The target is an antitoxin Xre/MbcA/ParS-like toxin-binding domain-containing protein from Pseudomonadota.

Target sequence: MTTVSGIKPQTTDRALLGKAVVNAGKAMGLTQADVAEIVGRNRSGLIRDGIGPSSKAGELALLLIRLYRSVYALVGGDEDAMQHWLNTENRYFSDVPRELVRSAEGLVRVLYYLDAMRGKI

Starting binder sequence: MLTREERREIATRYYRKLLKKLKAKGKEEAIKEVEEFFRKFQRKASSGGVSDEEARELVDDFKDYLTIIAFAYLN

A model of the two together, with the target as the first chain:
């Protein structure tokens, strides 16, 4: 096994989740730093080490994945529309969803709203 | 009634099966597995044993893991 520049072969759920949440964030217009802040990690640690799926950060990462899916469905799969929705003040919240999701409480509020939009009526 | 942890475990099991198929047989065969999974899962939910809400939550959890695969492997 050869180590180069401190990188090791990774096939773990940890590395996979870390890569996925960063890429989902990018699709939503969130920087790596934004994603790290939301999940409660250092940006460099998130990128280098990934996220354990069973950790608190992992639970928040899964919520970000759910956010991506929910907004994608709302806007019909248009990435520009997705970023527009996240960056536009929403009358229900009287706030911008992208700013709300910076906290766990706000993230859950946005997810609940999106779930209700998809749900029974 | 399934707990949140039990739902996550079920979704993780199917996710790992799908990941194994993707690695072994490629994207097209993995997509067929996803289609087959949804058919089987929808039938199980419709036949009872879980509430409609539980069934929807299980599907949502599995879709979350599919999204993880898409962003980590197919990006």
């Amino acid at each position: 096994m050869t180590t180069v520049s401190g990188i090791k072969p990774q096939t773990t759920d940890r590395a996979l989740l870390g890569k996925a949440v960063v890429n989902a964030g990018k699709a939503m217009g969130l920087t790596q730093a934004d994603v790290a802040e939301i999940v409660g990690r250092n940006r460099s640690g998130l990128i280098r080490d990934g996220i354990g799926p069973s950790s608190k950060a992992g639970e928040l990462a899964l919520l970000l994945i759910r956010l991506y899916r929910s907004v994608y469905a709302l806007v019909g799969g248009d990435e520009d529309a997705m970023q527009h929705w996240l960056n536009t003040e929403n009358r229900y919240f009287s706030d911008v969803p992208r700013e709300l999701v910076r906290s766990a409480e706000g993230l859950v509020r946005v997810l609940y709203y999106l779930d209700a939009m998809r749900g029974k009526i | 009634m399934l707990t949140r942890e039990e739902r996550r475990e079920i979704a993780t099991r199917y996710y790992r099966k799908l990941l194994k198929k993707l690695k072994a047989k490629g994207k097209e065969e993995a997509i067929k597995e996803v289609e087959e999974f949804f058919r089987k899962f929808q039938r199980k939910a419709s036949s009872g044993g879980v509430s409609d809400e539980e069934a929807r939550e299980l599907v949502d959890d599995f879709k979350d893991y599919l999204t993880i695969i898409a962003f980590a492997y197919l990006n």

All structures and binding outcomes here are computed predictions, not measurements.

The first mutant changes Asp64 to Tyr and Phe71 to Tyr in the starting binder, the initial parent. Both lie in helix 3, where Asp64 forms salt bridges with target Arg66 and Arg69, and Phe71 rests against target Ala20, Asn23, Ala24, Ala27 and Tyr68. Do these edits affect binding?

Prediction: They seem to: binding weakens, and the parent stays. No reliable pose emerges, but lost charge pairing and a hydroxyl in a largely nonpolar pocket are both plausible causes.

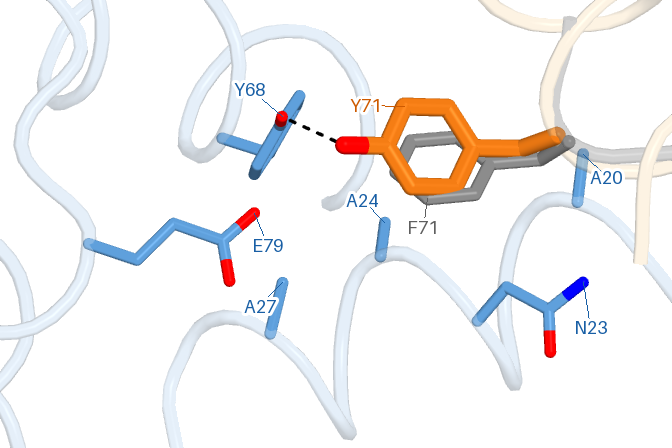
Binder Phe71 to Tyr, old side chain gray and new orange, with target residues including Ala20, Asn23 and Tyr68 in blue. In every panel, a dashed line is a polar contact in that particular model; some don't hold up in repeat predictions, and the text doesn't count them.

In binder helix 3, Arg56 pairs with target Asp115 near the like-charged Arg118, while Ile68 contacts target Leu16, Leu17, Ala20 and Ile65. Can Arg56 to Gln with Ile68 to Phe be regarded as beneficial?

Prediction: No, the pair is expected to be detrimental. The binder's placement is uncertain; the ring may be too bulky for this hydrophobic patch, or the salt bridge may be missed.

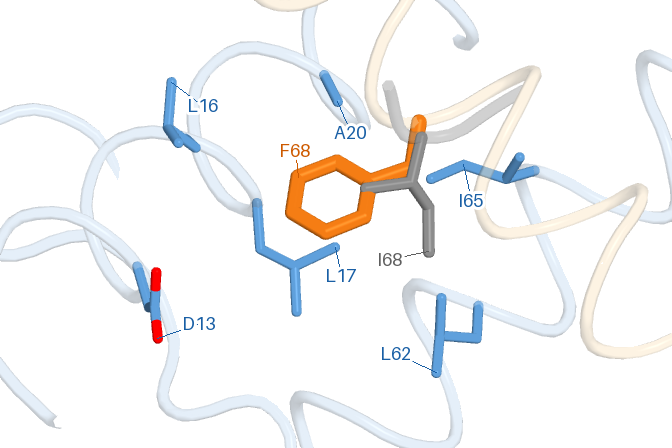
Binder Ile68 to Phe, with target Leu16, Leu17, Ala20 and Ile65.

Binder Lys63, in helix 3, lies against target Arg69 despite their shared charge, and binder Phe71 fills the alanine-lined pocket. Would Lys63 to Val with Phe71 to Pro hurt the binder's grip?

Prediction: Yes, modelled binding weakens. There is no dependable pose, but proline probably distorts the helix while leaving much of the pocket empty.

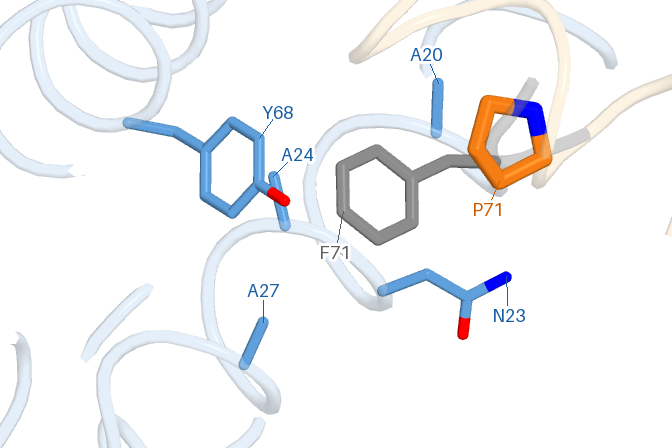
Binder Phe71 to Pro, laid onto the parent's pose, with target Ala20, Asn23, Ala24 and Tyr68.

Binder Lys23, in a loop, grazes target Thr11, and binder Lys63 still adjoins target Arg69. Is Lys23 to Glu with Lys63 to Leu likely to strengthen binding?

Prediction: Yes, likely, and this mutant becomes the parent. Leu63 keeps the contact with target Arg69, Glu23 brushes target Ile7, and binder Leu19 now meets target Leu16. Removing charge repulsion while preserving packing may explain the gain, though neither edit is tested alone.

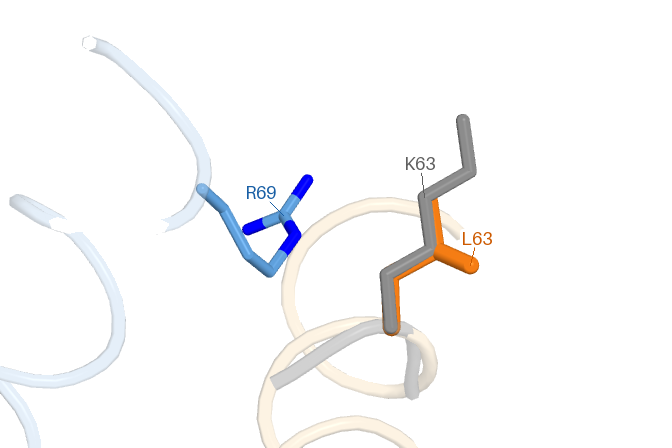
Binder Lys63 to Leu, beside target Arg69.

Binder Leu63 now leans on target Arg69, and binder Ile68 covers target Leu16, Leu17, Ala20 and Ile65. Does Leu63 to Arg with Ile68 to Leu affect how the binder binds?

Prediction: It seems to: computed binding weakens greatly. Without a trustworthy pose, the reasons are tentative. Arginine would restore a positive charge beside target Arg69, and leucine's different branching may fit the patch less well.

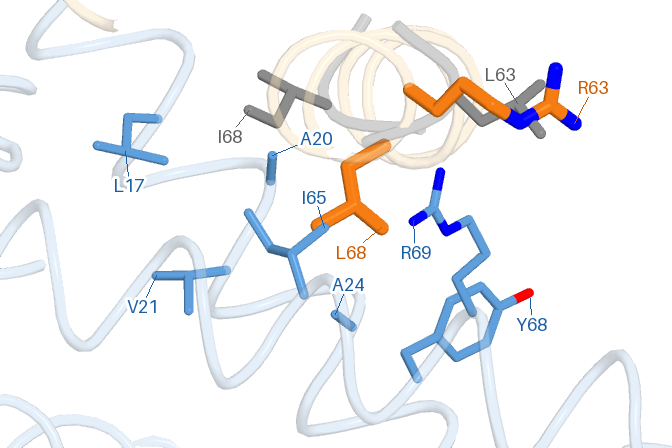
Binder Leu63 to Arg and Ile68 to Leu, with target Leu17, Ala20, Ile65 and Arg69.

The binder's Glu23 only skims target Ile7. Its Ala72, in helix 3, sits against target Leu16 and makes a backbone hydrogen bond to target Lys19. Can Glu23 to Lys with Ala72 to Leu be considered beneficial?

Prediction: No, it is predicted to be highly detrimental, with no clear binding arrangement. Lys23 is accommodated in the starting design, so crowding by the larger residue at 72 seems the likelier cause, although the charge reversal may contribute.

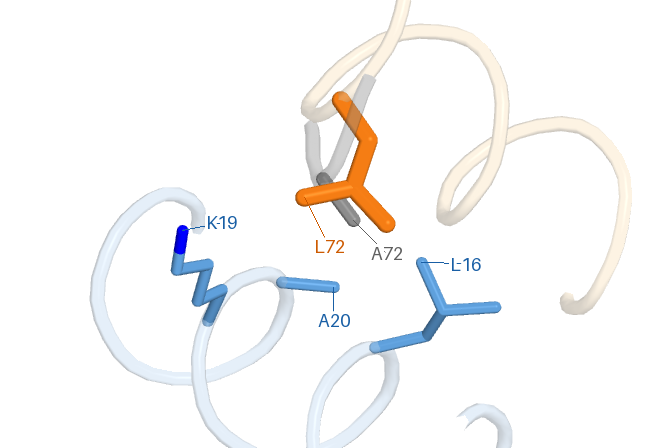
Binder Ala72 to Leu, with target Leu16, Lys19 and Ala20.

Binder Thr67 nestles among target Ile65, Tyr68 and Arg69, one helical turn from binder Phe71 in its pocket. Would Thr67 to Val with Phe71 to Ala loosen the binder's hold?

Prediction: Yes, binding is expected to be far weaker. The mutant cannot be placed with confidence. Valine is close to threonine in size but lacks its hydroxyl, and alanine presumably leaves a cavity where the ring sits in the parent.

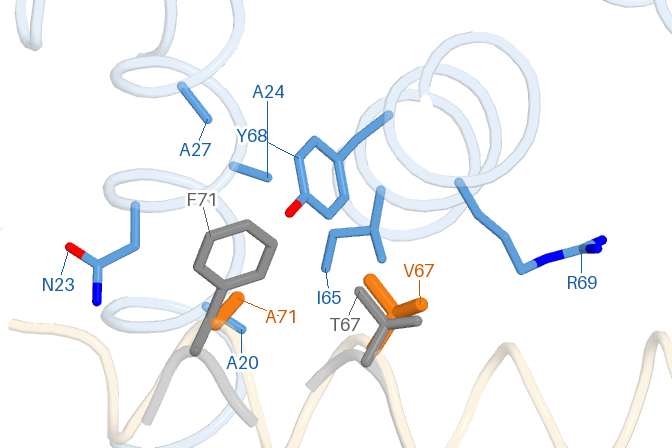
Binder Thr67 to Val and Phe71 to Ala, with target Ala20, Ala24, Ile65, Tyr68 and Arg69.

Neither binder Thr12, in helix 1, nor binder Ala24, in the following loop, touches the target consistently. Is Thr12 to Leu with Ala24 to Gly likely to strengthen binding?

Prediction: Yes, likely by a large margin, and both edits are carried forward. Leu12 reaches target Pro53, while Gly24 makes no lasting contact. Binder Tyr65 gains target Leu62, and binder Ala72 settles against target Lys19 and Ala20; meanwhile binder Ile68 leaves target Ile65, and binder Tyr73 leaves target Leu16. A new hydrophobic contact and a more flexible loop may both help the binder seat itself.

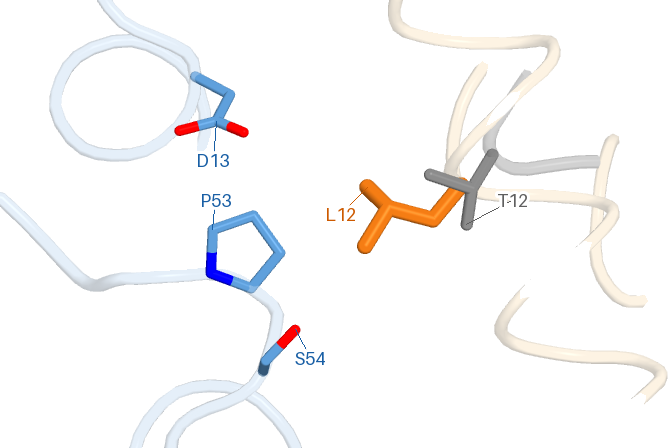
Binder Thr12 to Leu, with target Asp13, Pro53 and Ser54.

Binder Arg8, in helix 1, forms a salt bridge with target Glu59. Binder Asp60, in helix 3, pairs with target Arg69 and Arg118 and has a backbone hydrogen bond to the former. Does Arg8 to Gly with Asp60 to Gly affect binding?

Prediction: It doesn't appear to, and the parent is kept. The salt bridges vanish, the backbone bond survives, and binder Tyr73 picks up target Ile7. These charge pairs may add little net stability, as is common near solvent.

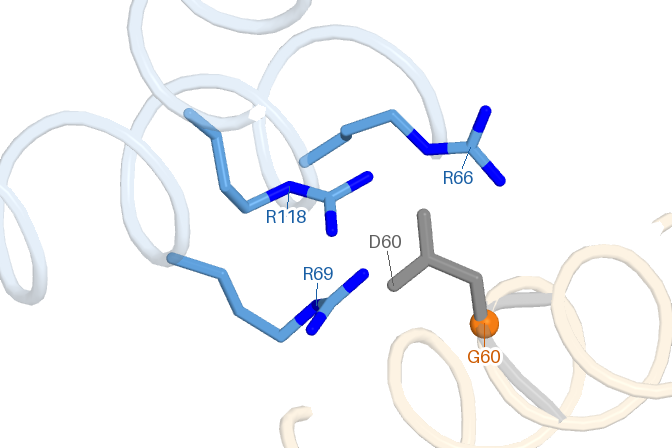
Binder Asp60 to Gly, with target Arg66, Arg69 and Arg118.

In binder helix 3, Asp61 forms a salt bridge with target Arg66, and Tyr73 just reaches target Lys8. Can Asp61 to Asn with Tyr73 to Leu be regarded as helpful for engaging the target?

Prediction: Yes, modelled binding improves, making this the new parent. Asn61 holds target Arg66 through a hydrogen bond, and Leu73 tucks against target Val4, Ile7 and Leu16. That nonpolar cluster is a plausible source of the gain, though the edits' contributions cannot be separated.

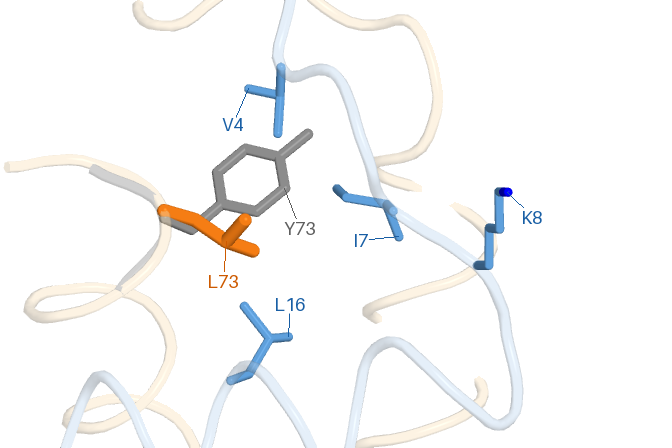
Binder Tyr73 to Leu, with target Val4, Ile7, Lys8 and Leu16.

Binder Asp64 still bridges target Arg66 and Arg69. Binder Phe71 contacts target Ala20, Asn23, Ala24 and Tyr68, with a backbone hydrogen bond to Asn23. Would Asp64 to Thr with Phe71 to Leu hurt the binder's grip?

Prediction: No, binding should hold steady, and the parent stays. Leu71 preserves those contacts, suggesting that the pocket does not require an aromatic ring. Thr64 trades its salt bridges for packing with target Leu62 and Ile65. Perhaps in compensation, binder Asp60 pairs with target Arg66 and binder Ile68 regains target Ile65.

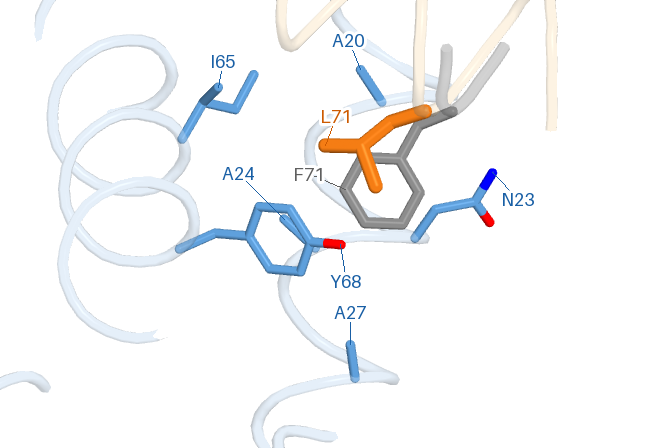
Binder Phe71 to Leu, with target Ala20, Asn23, Ala24 and Tyr68.

In the parent's helix 1, Arg8 now only grazes target Glu59, while Leu12 rests on target Pro53. Is Arg8 to Lys with Leu12 to Tyr likely to strengthen binding?

Prediction: No, it is probably neutral, and neither edit is kept. Lys8 has no stable partner, and Tyr12 lies against target Asp13 and hydrogen-bonds to it, which may offset losing target Pro53.

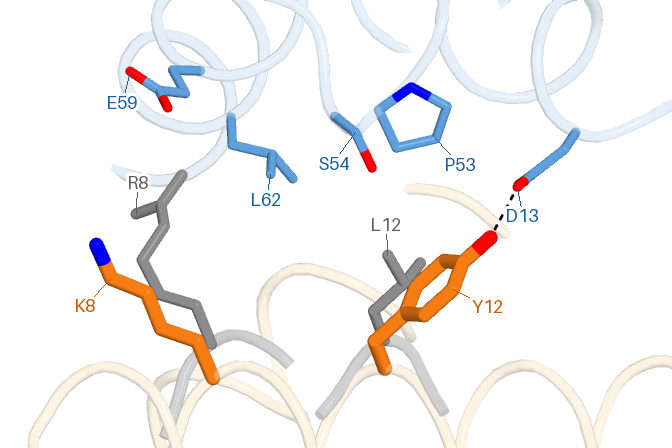
Binder Arg8 to Lys and Leu12 to Tyr, with target Asp13, Pro53 and Glu59.

Further along binder helix 1, Leu19 presses on target Leu16, and Leu22 lightly touches target Val4 and Ile7. Does Leu19 to Phe with Leu22 to Trp make a difference to binding?

Prediction: It seems to: predicted binding falls sharply. No reliable structure shows why, but the larger aromatic side chains may overcrowd the region around target Leu16 and Ile7.

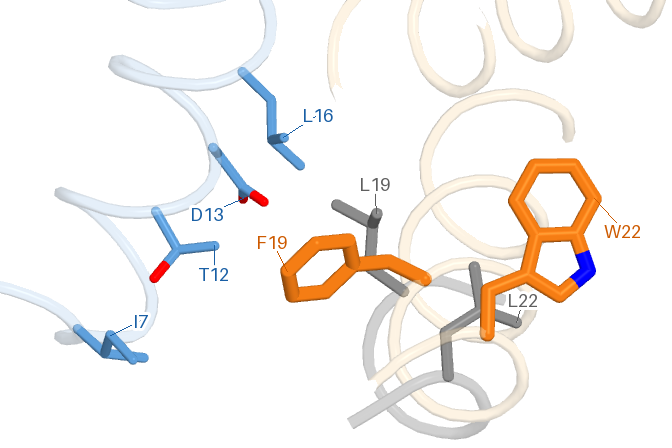
Binder Leu19 to Phe and Leu22 to Trp, with target Ile7, Thr12, Asp13 and Leu16.

Binder Leu12 contacts target Pro53, and binder Ile68 contacts target Leu16, Leu17 and Ala20. Can Leu12 to Ile with Ile68 to Leu be regarded as beneficial?

Prediction: No, the computed effect is detrimental. Ile12 merely brushes target Ser54. Leu68 adds target Ile65, and binder Tyr65 reaches target Pro53, but binder Phe71 and Ala72 lose their backbone hydrogen bonds to the target, and Ala72 also leaves target Leu16. Altered branching, even at equal size, may shift the end of helix 3.

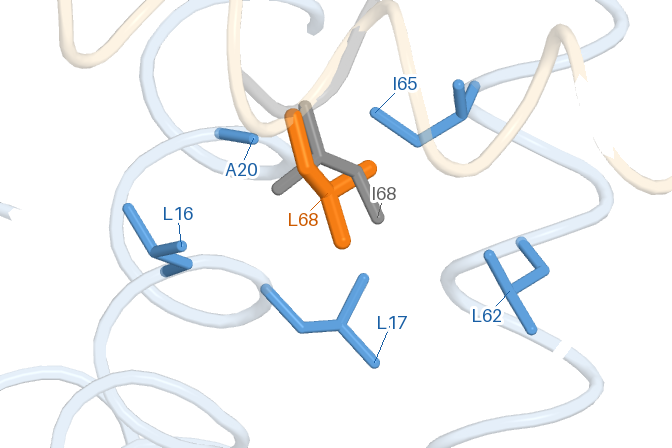
Binder Ile68 to Leu, with target Leu16, Leu17, Ala20 and Ile65.

In the binder's loop, Glu23 now lies against target Ile7, and Lys25 shares a backbone-to-backbone hydrogen bond with target Val4. Would Glu23 to Ala with Lys25 to Tyr weaken the binder's hold?

Prediction: No, binding is expected to stay about the same, leaving the parent in place. Both contacts fade to glancing ones, which suggests that they contribute little.

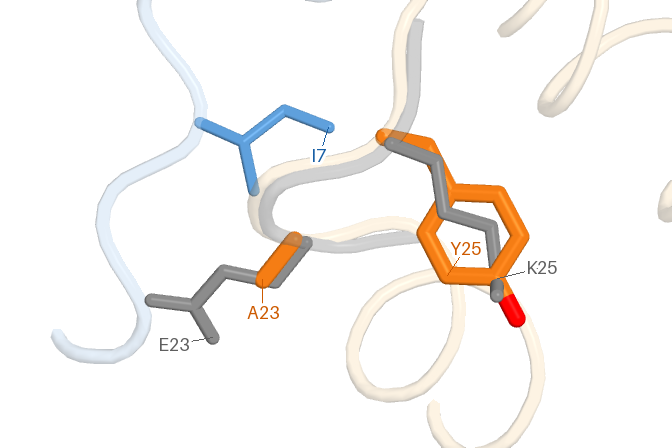
Binder Glu23 to Ala and Lys25 to Tyr, with target Ile7.

Binder Tyr15, in helix 1, skims target Asp13 and Leu16, while binder Phe71 occupies the pocket by target Ala20 and Ala24. Is Tyr15 to Glu with Phe71 to Tyr likely to strengthen binding?

Prediction: No, it probably weakens it severely, and the pose is uncertain. Glu15 could repel target Asp13. Tyr71 again accompanies a loss, consistent with a pocket that tolerates a hydroxyl poorly.

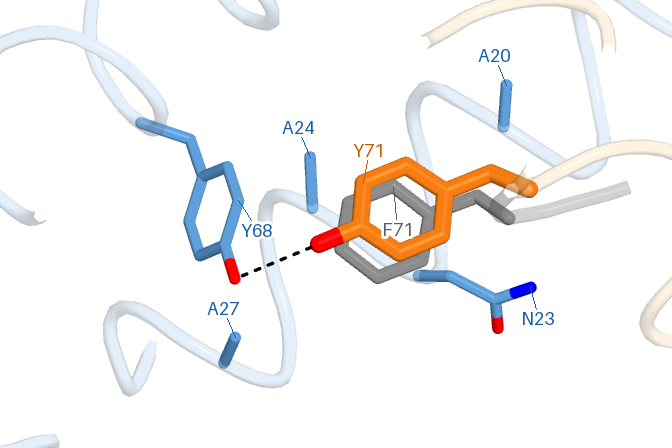
Binder Phe71 to Tyr, with target Ala20, Asn23, Ala24, Ala27 and Tyr68.

Binder Glu23 touches target Ile7, and binder Thr67 touches target Ile65, Tyr68 and Arg69. Does Glu23 to Asn with Thr67 to Glu affect binding?

Prediction: It doesn't appear to, so the parent is retained. Asn23 grazes target Pro9. Glu67 keeps threonine's neighbours without forming a salt bridge to target Arg69, so packing may matter more than charge here.

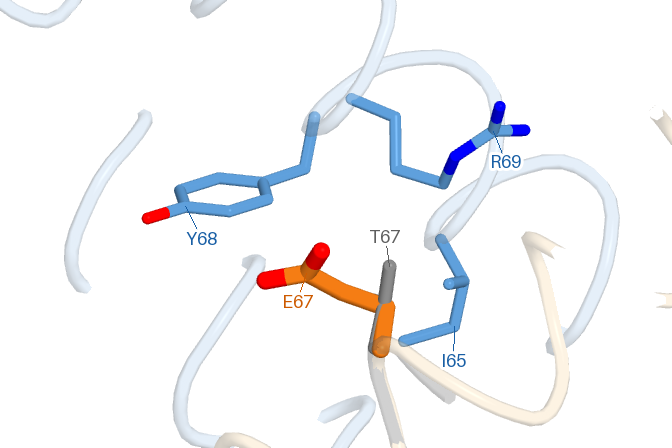
Binder Thr67 to Glu, with target Ile65, Tyr68 and Arg69.

The best design overall carries Thr12 to Leu, Lys23 to Glu, Ala24 to Gly, Asp61 to Asn, Lys63 to Leu and Tyr73 to Leu. It is predicted to bind far better than the starting binder, with a confidently modelled interface.

Final binder sequence: MLTREERREIALRYYRKLLKKLEGKGKEEAIKEVEEFFRKFQRKASSGGVSDEEARELVDNFLDYLTIIAFALLN

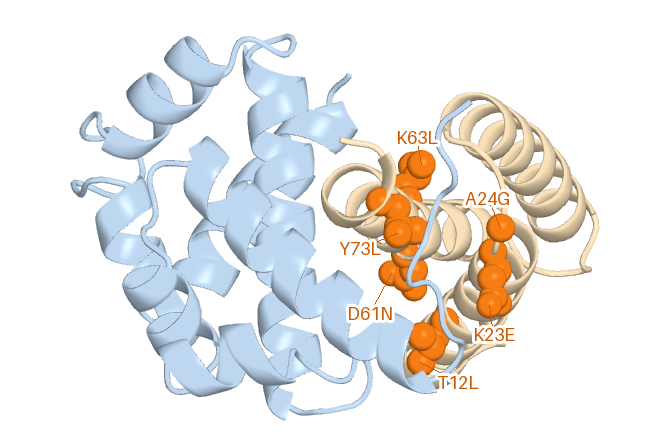
The whole final complex, with the target pale blue, the binder pale orange and side chains that differ from the start as orange spheres.

The predictions favor a binder whose helix 3 lays closely fitted nonpolar side chains along target Leu16, Leu17, Ala20, Ala24 and Tyr68. Because the edits come in pairs, each position's preference is an inference. On the binder, the favored core is Ile at 68, Phe or Leu at 71, a small Ala at 72 and Leu at 73, with backbone hydrogen bonds to target Lys19 and Asn23 intact. Binder helix 1 supports it with Leu19 on target Leu16 and with Leu, or Tyr, at 12, accompanied by Gly24 in the loop.

Facing target Arg66 and Arg69, the predictions favor an uncharged Leu at binder position 63 and a hydrogen-bonding Asn at 61, with Thr or Glu accepted at 67. The salt bridges from binder positions 8, 60 and 64 and the loop contacts at 23 and 25 appear replaceable. The binder changes to avoid are positive charge at 63, Leu or Phe at 68, Tyr, Pro or Ala at 71, added bulk at 19, 22 or 72, and possibly negative charge at 15, near target Asp13.